Biochemist: How does a binder grip a surface that mixes oily side chains, exposed backbone and charges of both signs? Here a 92-residue minibinder faces the SUF system FeS assembly protein of the NifU family.

The target is: MDMYQENILDHYKHPRNKGKIEGADFQHREPNPLCGDVVEIYVKMADGKVVDLKWEGSGCAISQASASILYENLLGKTEDELNVLNVEKVLELLQTEVNPARMKCATLGLVALQKALQGQK

The starting binder is: GPEGNETPDEAFTTAVRFQIFLQITLISDPRAKARAALELFSPEDAERFVRVVERAARRGDLASLTFTSPADQADAIELARNLRIELARRRQ

Here is the predicted structure of the unmutated complex.
């Protein structure tokens, strides 16, 4: 448990893949109105796979860390592999349970991705 | 001492560690939650959290420690209060 909290803390303090992509193939900004959290994802595809992924965001520790953790696991994945991601996979990657009252925070990055894919170019 | 000498970064990092705990715990009972926190955090970290939260609460400043909603602030204050009680009991 302490090791998993340290990983969440690390991703909050040192988020991976922060930034923007000009001309991203998929892009979406998703706010969480409950606490003002936000995640904006940018995805670039080549040869049917994710070749670059950037994101911007602000908010609570779990919302930002979960986005960082989820998104670093997406490089090299196909669109089909992205489309089957779900809440269970997010919790698996976090390696912890999440208070049900905070589940929207924990899944904000997933929802941003899902909506980006649905809004396709 | 009771004021402590944590740096701003140590205070912020301590607050974030306990915020993560509050966001993942399934325990609702406040005293059980504080006891569970003491299984995960050192007494020193818990004492720092108590000082940091009590100081921020007096100043109306908990949002700067990432407790932005009233519910998050209430949870932090409740945990700090119960941690103080549990830490005092263990010093006997």
């Amino acid at each position: 448990m302490d090791m998993y909290q340290e990983n969440i803390l690390d991703h909050y303090k040192h988020p991976r893949n922060k930034g923007k992509i000009e001309g991203a193939d998929f892009q979406h900004r998703e706010p969480n109105p409950l606490c003002g959290d936000v995640v904006e994802i940018y995805v670039k595809m080549a040869d049917g796979k994710v070749v670059d992924l950037k994101w911007e965001g602000s908010g609570c520790a779990i919302s930002q860390a979960s986005a960082s953790i989820l998104y670093e696991n997406l490089l090299g994945k196909t669109e089909d592999e992205l489309n089957v991601l779900n809440v269970e996979k997010v919790l698996e990657l976090l390696q912890t349970e999440v208070n049900p009252a905070r589940m929207k925070c924990a899944t904000l990055g997933l929802v941003a991705l899902q909506k980006a894919l649905q809004g396709q170019k | 001492g009771p004021e402590g000498n944590e740096t701003p970064d140590e205070a912020f990092t301590t607050a974030v560690r306990f915020q993560i705990f509050l966001q993942i715990t399934l325990i609702s009972d406040p005293r059980a939650k504080a006891r569970a926190a003491l299984e995960l955090f050192s007494p020193e970290d818990a004492e720092r959290f108590v000082r940091v939260v009590e100081r921020a609460a007096r100043r109306g400043d908990l949002a700067s420690l990432t407790f932005t909603s009233p519910a998050d602030q209430a949870d932090a204050i409740e945990l700090a209060r119960n941690l103080r009680i549990e830490l005092a009991r263990r010093r006997q």

Structural biologist: All the structures and outcomes here are computed, not measured.

Biochemist: Does R17G, in the binder's first helix, weaken the interaction?

Structural biologist: Yes, the predicted weakening is large. R17 forms a salt bridge with target E6 and rests against target L9. Glycine can do neither and may also loosen the helix. No reliable binding arrangement emerges.

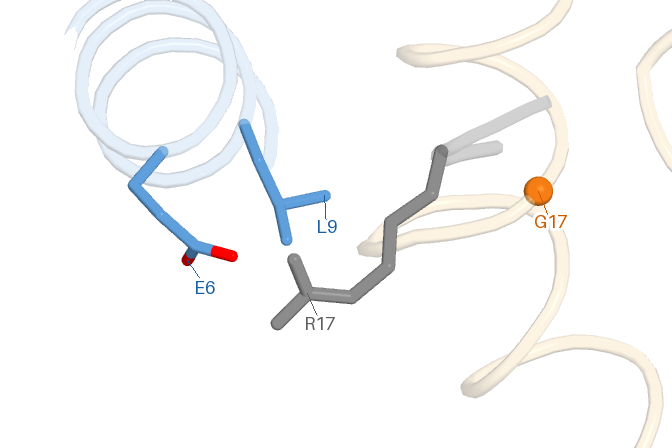
R17G laid onto the earlier pose near target E6 and L9, with the old side chain gray, the new residue orange and target residues blue. These views use one predicted model apiece and draw its polar contacts as dashes; a bond that most other predictions lack is treated as absent in the text.

Biochemist: How would you classify Q23L and I24V in helix 1, with N82Q in helix 5?

Structural biologist: Affinity-reducing, by prediction. Q23 hydrogen-bonds to the backbone of target I62, I24 meets target Q5, and N82 has no lasting partner. The variant's placement is uncertain. Losing glutamine's hydrogen bond may matter, but no replacement is isolated.

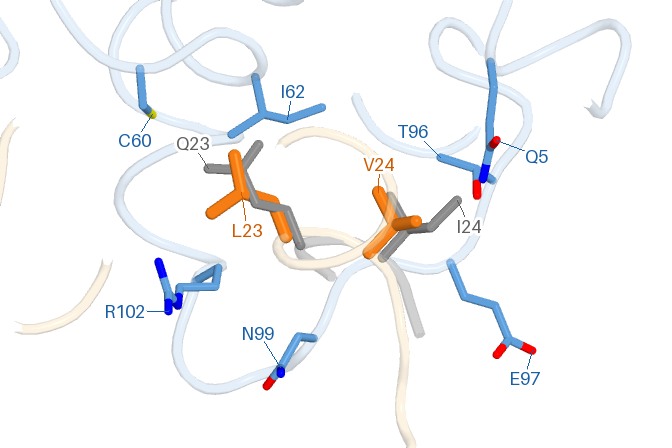
Q23L and I24V near target Q5, I62, N99 and R102.

Biochemist: Is Q23K with I24S and, in helix 5, A71L an upgrade?

Structural biologist: Yes, a predicted upgrade, and all three enter the running best. K23 gives up the hydrogen bond to target I62 but still touches it, keeps a backbone bond to target N99 and reaches target C60, despite the like charge of target R102 nearby. S24 leaves target Q5, while L71 newly meets target R102. Binder T66 and T68 also gain hydrogen bonds, though I20 loses some packing. The credit belongs to the set.

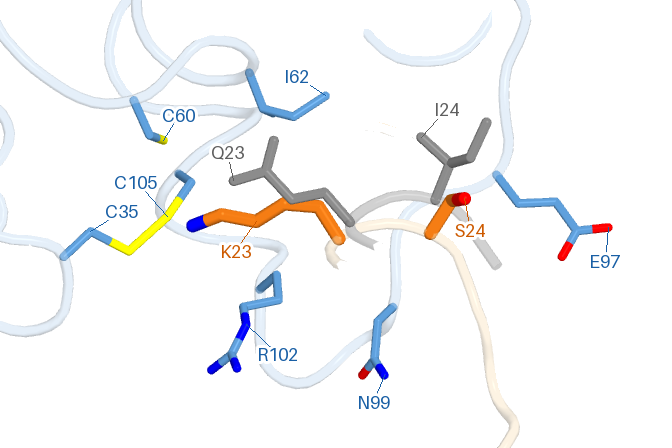
Q23K and I24S near target C60, I62, N99 and R102.

Biochemist: Do T13E, V16I and K23M, all in helix 1, weaken the interaction?

Structural biologist: Yes, severely in the prediction. T13 hydrogen-bonds to target K13, V16 fits against target L9 and Y12, and K23 lies along target I62. With all three changed, no dependable complex forms, so I can't single out a cause.

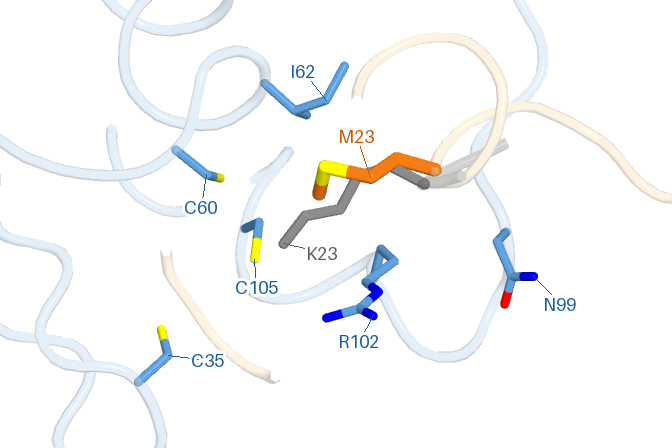
K23M near target C60, I62, N99 and R102.

Biochemist: Is R17E affinity-enhancing, affinity-reducing or neutral?

Structural biologist: Strongly affinity-reducing, as modelled. The binder has no settled placement, plausibly because a negative charge replaces the partner of acidic target E6. Together with the glycine trial, this suggests the salt bridge matters.

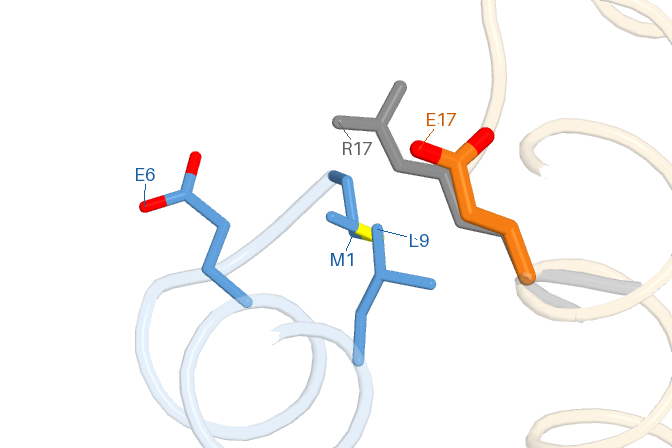
R17E near target M1, E6 and L9.

Biochemist: Are V16Y, I20F and the loop replacement L26Y an upgrade?

Structural biologist: No, a large predicted downgrade. V16 and I20 fit against the target helix bearing Q5, I8, L9 and Y12, while L26 only grazes the target. Aromatic rings may be too bulky, but the variant's geometry is too uncertain to tell.

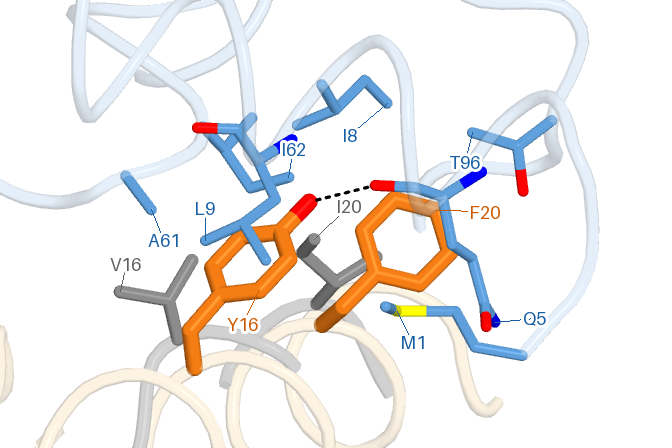
I20F and V16Y near target Q5, I8, L9 and A61.

Biochemist: Does K23R weaken the interaction?

Structural biologist: Yes, predicted binding falls sharply. Lysine fits among target C60, I62 and R102, whereas arginine yields no convincing complex. The charge is unchanged, so its broader tip may be the difficulty.

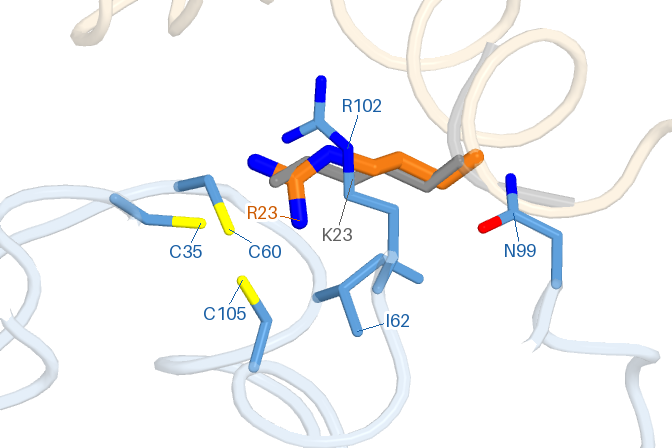
K23R near target C60, I62 and R102.

Biochemist: How do you classify D9S, in helix 1?

Structural biologist: Affinity-reducing, as computed. D9 forms a salt bridge with target K13, which the short, neutral serine merely brushes. The lost charge pairing probably explains it, and D9 stays.

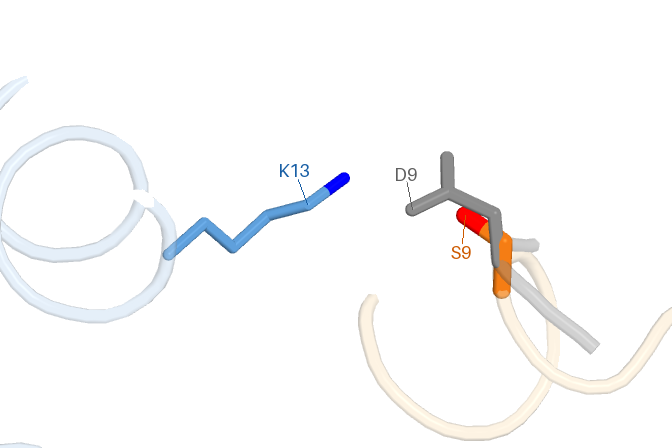
D9S beside target K13.

Biochemist: Is A63R, in helix 4, an upgrade over the running best?

Structural biologist: Yes, it's a predicted upgrade and carries forward. Neither residue holds a steady contact with the target in this comparison, so the contacts don't explain the gain.

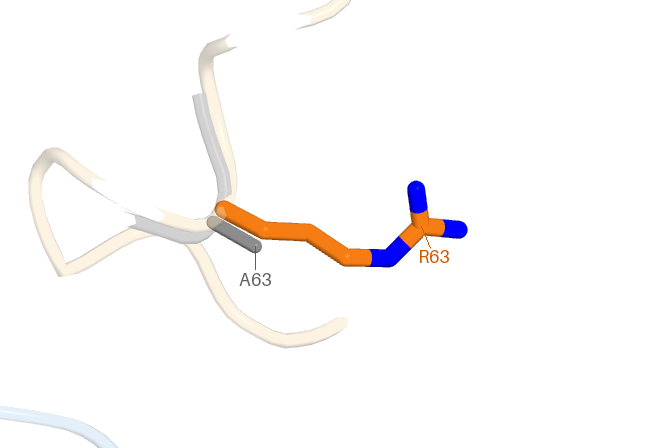
A63R, with no target residue close enough to draw.

Biochemist: Does T66G, in a binder loop, weaken the interaction?

Structural biologist: Yes, the modelled interaction weakens. T66 leans on target Y12 and hydrogen-bonds both to it and to the backbone of target A61. Glycine only skims that surface, and probably leaves the loop less well anchored.

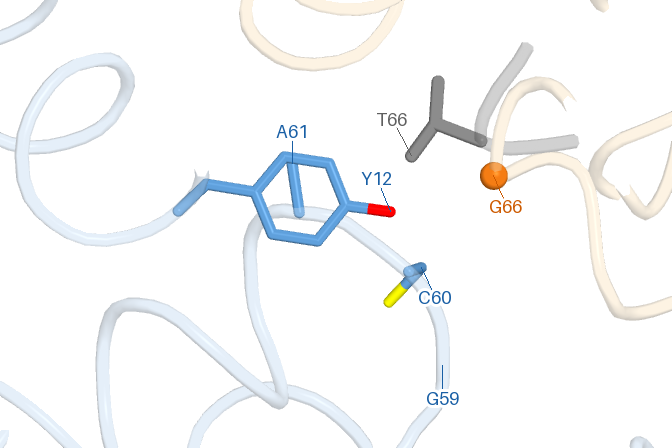
T66G near target Y12, G59, C60 and A61.

Biochemist: Which class does A32E, in helix 2, fall into?

Structural biologist: About neutral for predicted affinity. Neither alanine nor glutamate engages the target consistently, and the running best keeps A32.

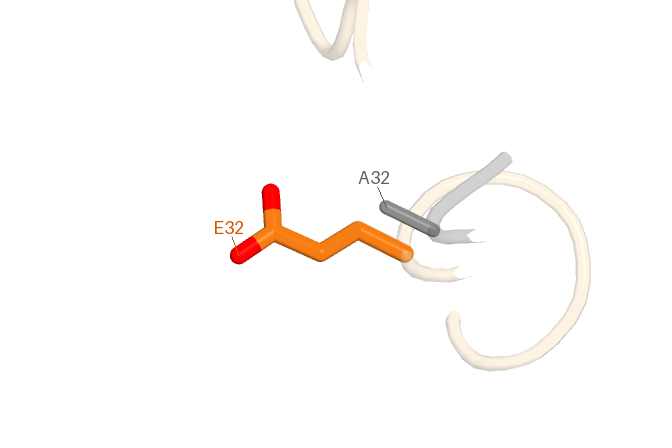
A32E, with no target residue within drawing range.

Biochemist: Is K23F an upgrade?

Structural biologist: No, a steep computed downgrade. Phenylalanine removes the like charge beside target R102, yet the binder can't be placed reliably. A rigid ring may not fit where the flexible lysine lies against target C60 and I62.

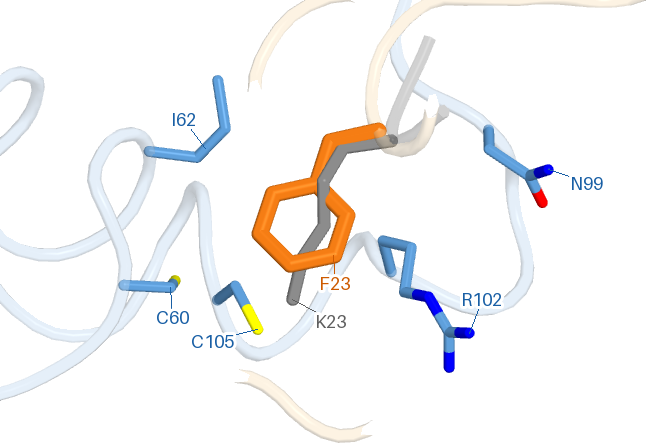
K23F near target C60, I62 and R102.

Biochemist: Does I20L weaken the interaction?

Structural biologist: Yes, greatly, according to the prediction. Leucine retains the contacts with target Q5 and I8 and even adds target I62, so the contacts alone don't account for it. The site may prefer isoleucine's shape, branched close to the backbone.

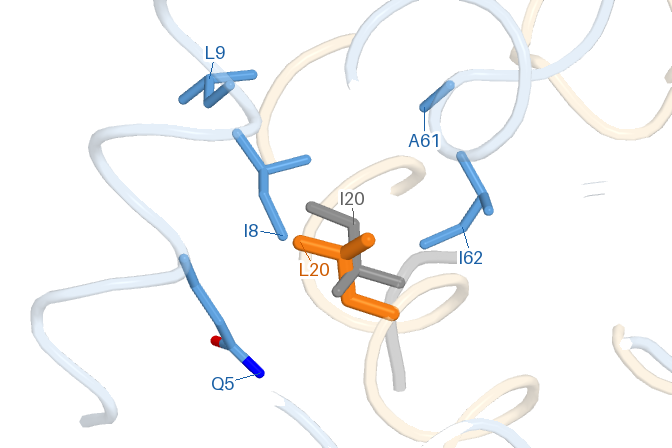
I20L near target Q5, I8 and I62.

Biochemist: How would you classify F12L, in helix 1?

Structural biologist: Strongly affinity-enhancing in the prediction, so it joins the running best. Both side chains rest against target Y12. Elsewhere, binder L26 settles against target N99, and binder T66 loses its packing with target Y12. The smaller leucine may let the helix seat better, though the contacts don't establish that.

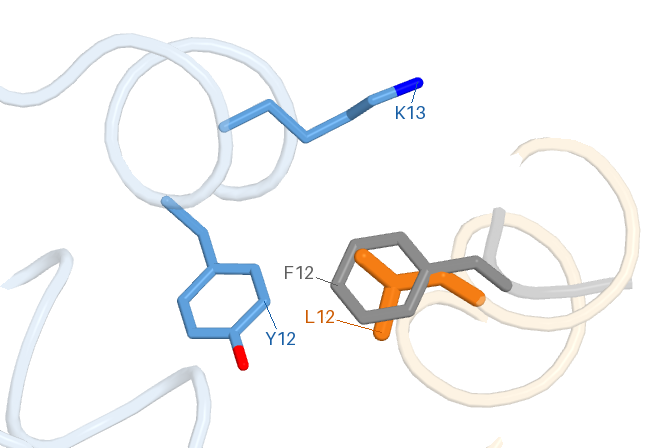
F12L beside target Y12 and K13.

Biochemist: Is K23E an upgrade over the running best?

Structural biologist: No, it's a large predicted downgrade. Glutamate still touches target I62 and R102 and adds a backbone hydrogen bond to target N99, but forms no salt bridge with that arginine. Contact with target C105 disappears, as does binder Q19's bond to the backbone of target A61. The cause is unclear, though confining a carboxylate without a charge partner may be costly.

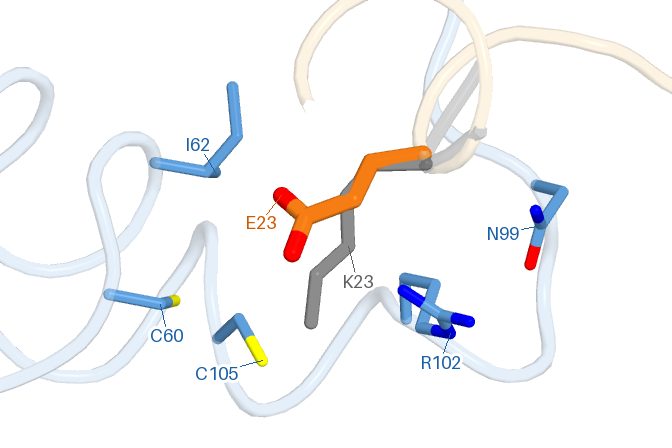
K23E near target I62, N99, R102 and C105.

Biochemist: Does K23T weaken the interaction?

Structural biologist: No, the predicted interaction tightens, and T23 is kept. Threonine touches target I62, V98 and R102, and its backbone hydrogen-bonds to target N99. Binder L22 also gains a backbone bond to that asparagine, while binder Q19 and I20 reach target I62 and Y4, respectively. The losses seen with glutamate occur here too, so they hardly explain that result. A small, uncharged residue probably allows a closer fit without repelling target R102.

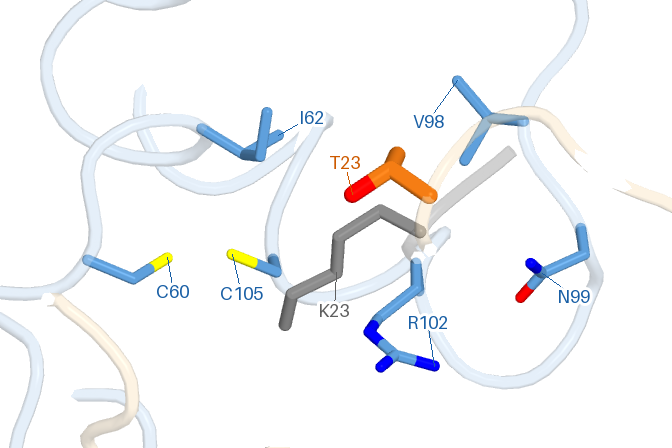
K23T near target I62, V98, N99 and R102.

Biochemist: Which design comes out best overall?

Structural biologist: The one carrying F12L, Q23T, I24S, A63R and A71L. Its predicted binding is far better than the starting binder's, and its interface is modelled with confidence.

Its sequence is: GPEGNETPDEALTTAVRFQIFLTSTLISDPRAKARAALELFSPEDAERFVRVVERAARRGDLRSLTFTSPLDQADAIELARNLRIELARRRQ

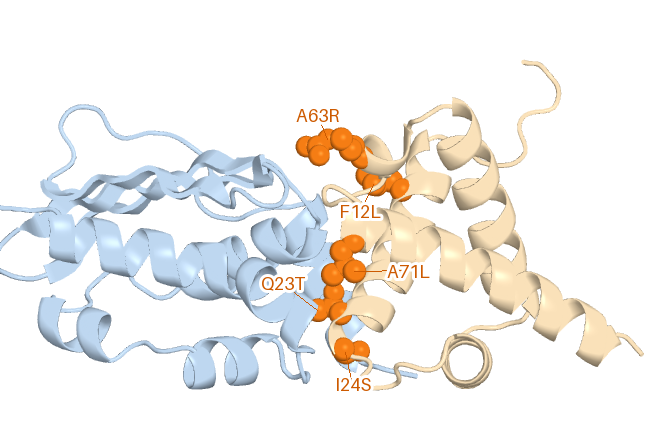
The whole final complex, with the target pale blue, the binder pale orange and side chains that differ from the start as orange spheres.

Biochemist: So what does this target want from a binder?

Structural biologist: The predictions favor a first helix with modest aliphatic side chains, L12, V16 and I20, against the target helix running from Y4 to Y12. Polar partners flank them: binder D9 and T13 for target K13, and binder R17 for target E6. At binder position 23 they favor compact, neutral threonine, with the surrounding backbone bonding to target N99.

A second patch adds hydrogen bonds from binder T66 to the backbone of target A61, and from binder T68 to target D37. In the final model, binder R63 also bonds to the backbone of target C35, and acidic binder D72 and D75 pair with target R102, although those two are never varied.

The predictions disfavor removing the charges at binder positions 9 and 17, stripping the side chain from 66, swapping isoleucine for leucine at 20, and placing arginine, phenylalanine or glutamate at 23.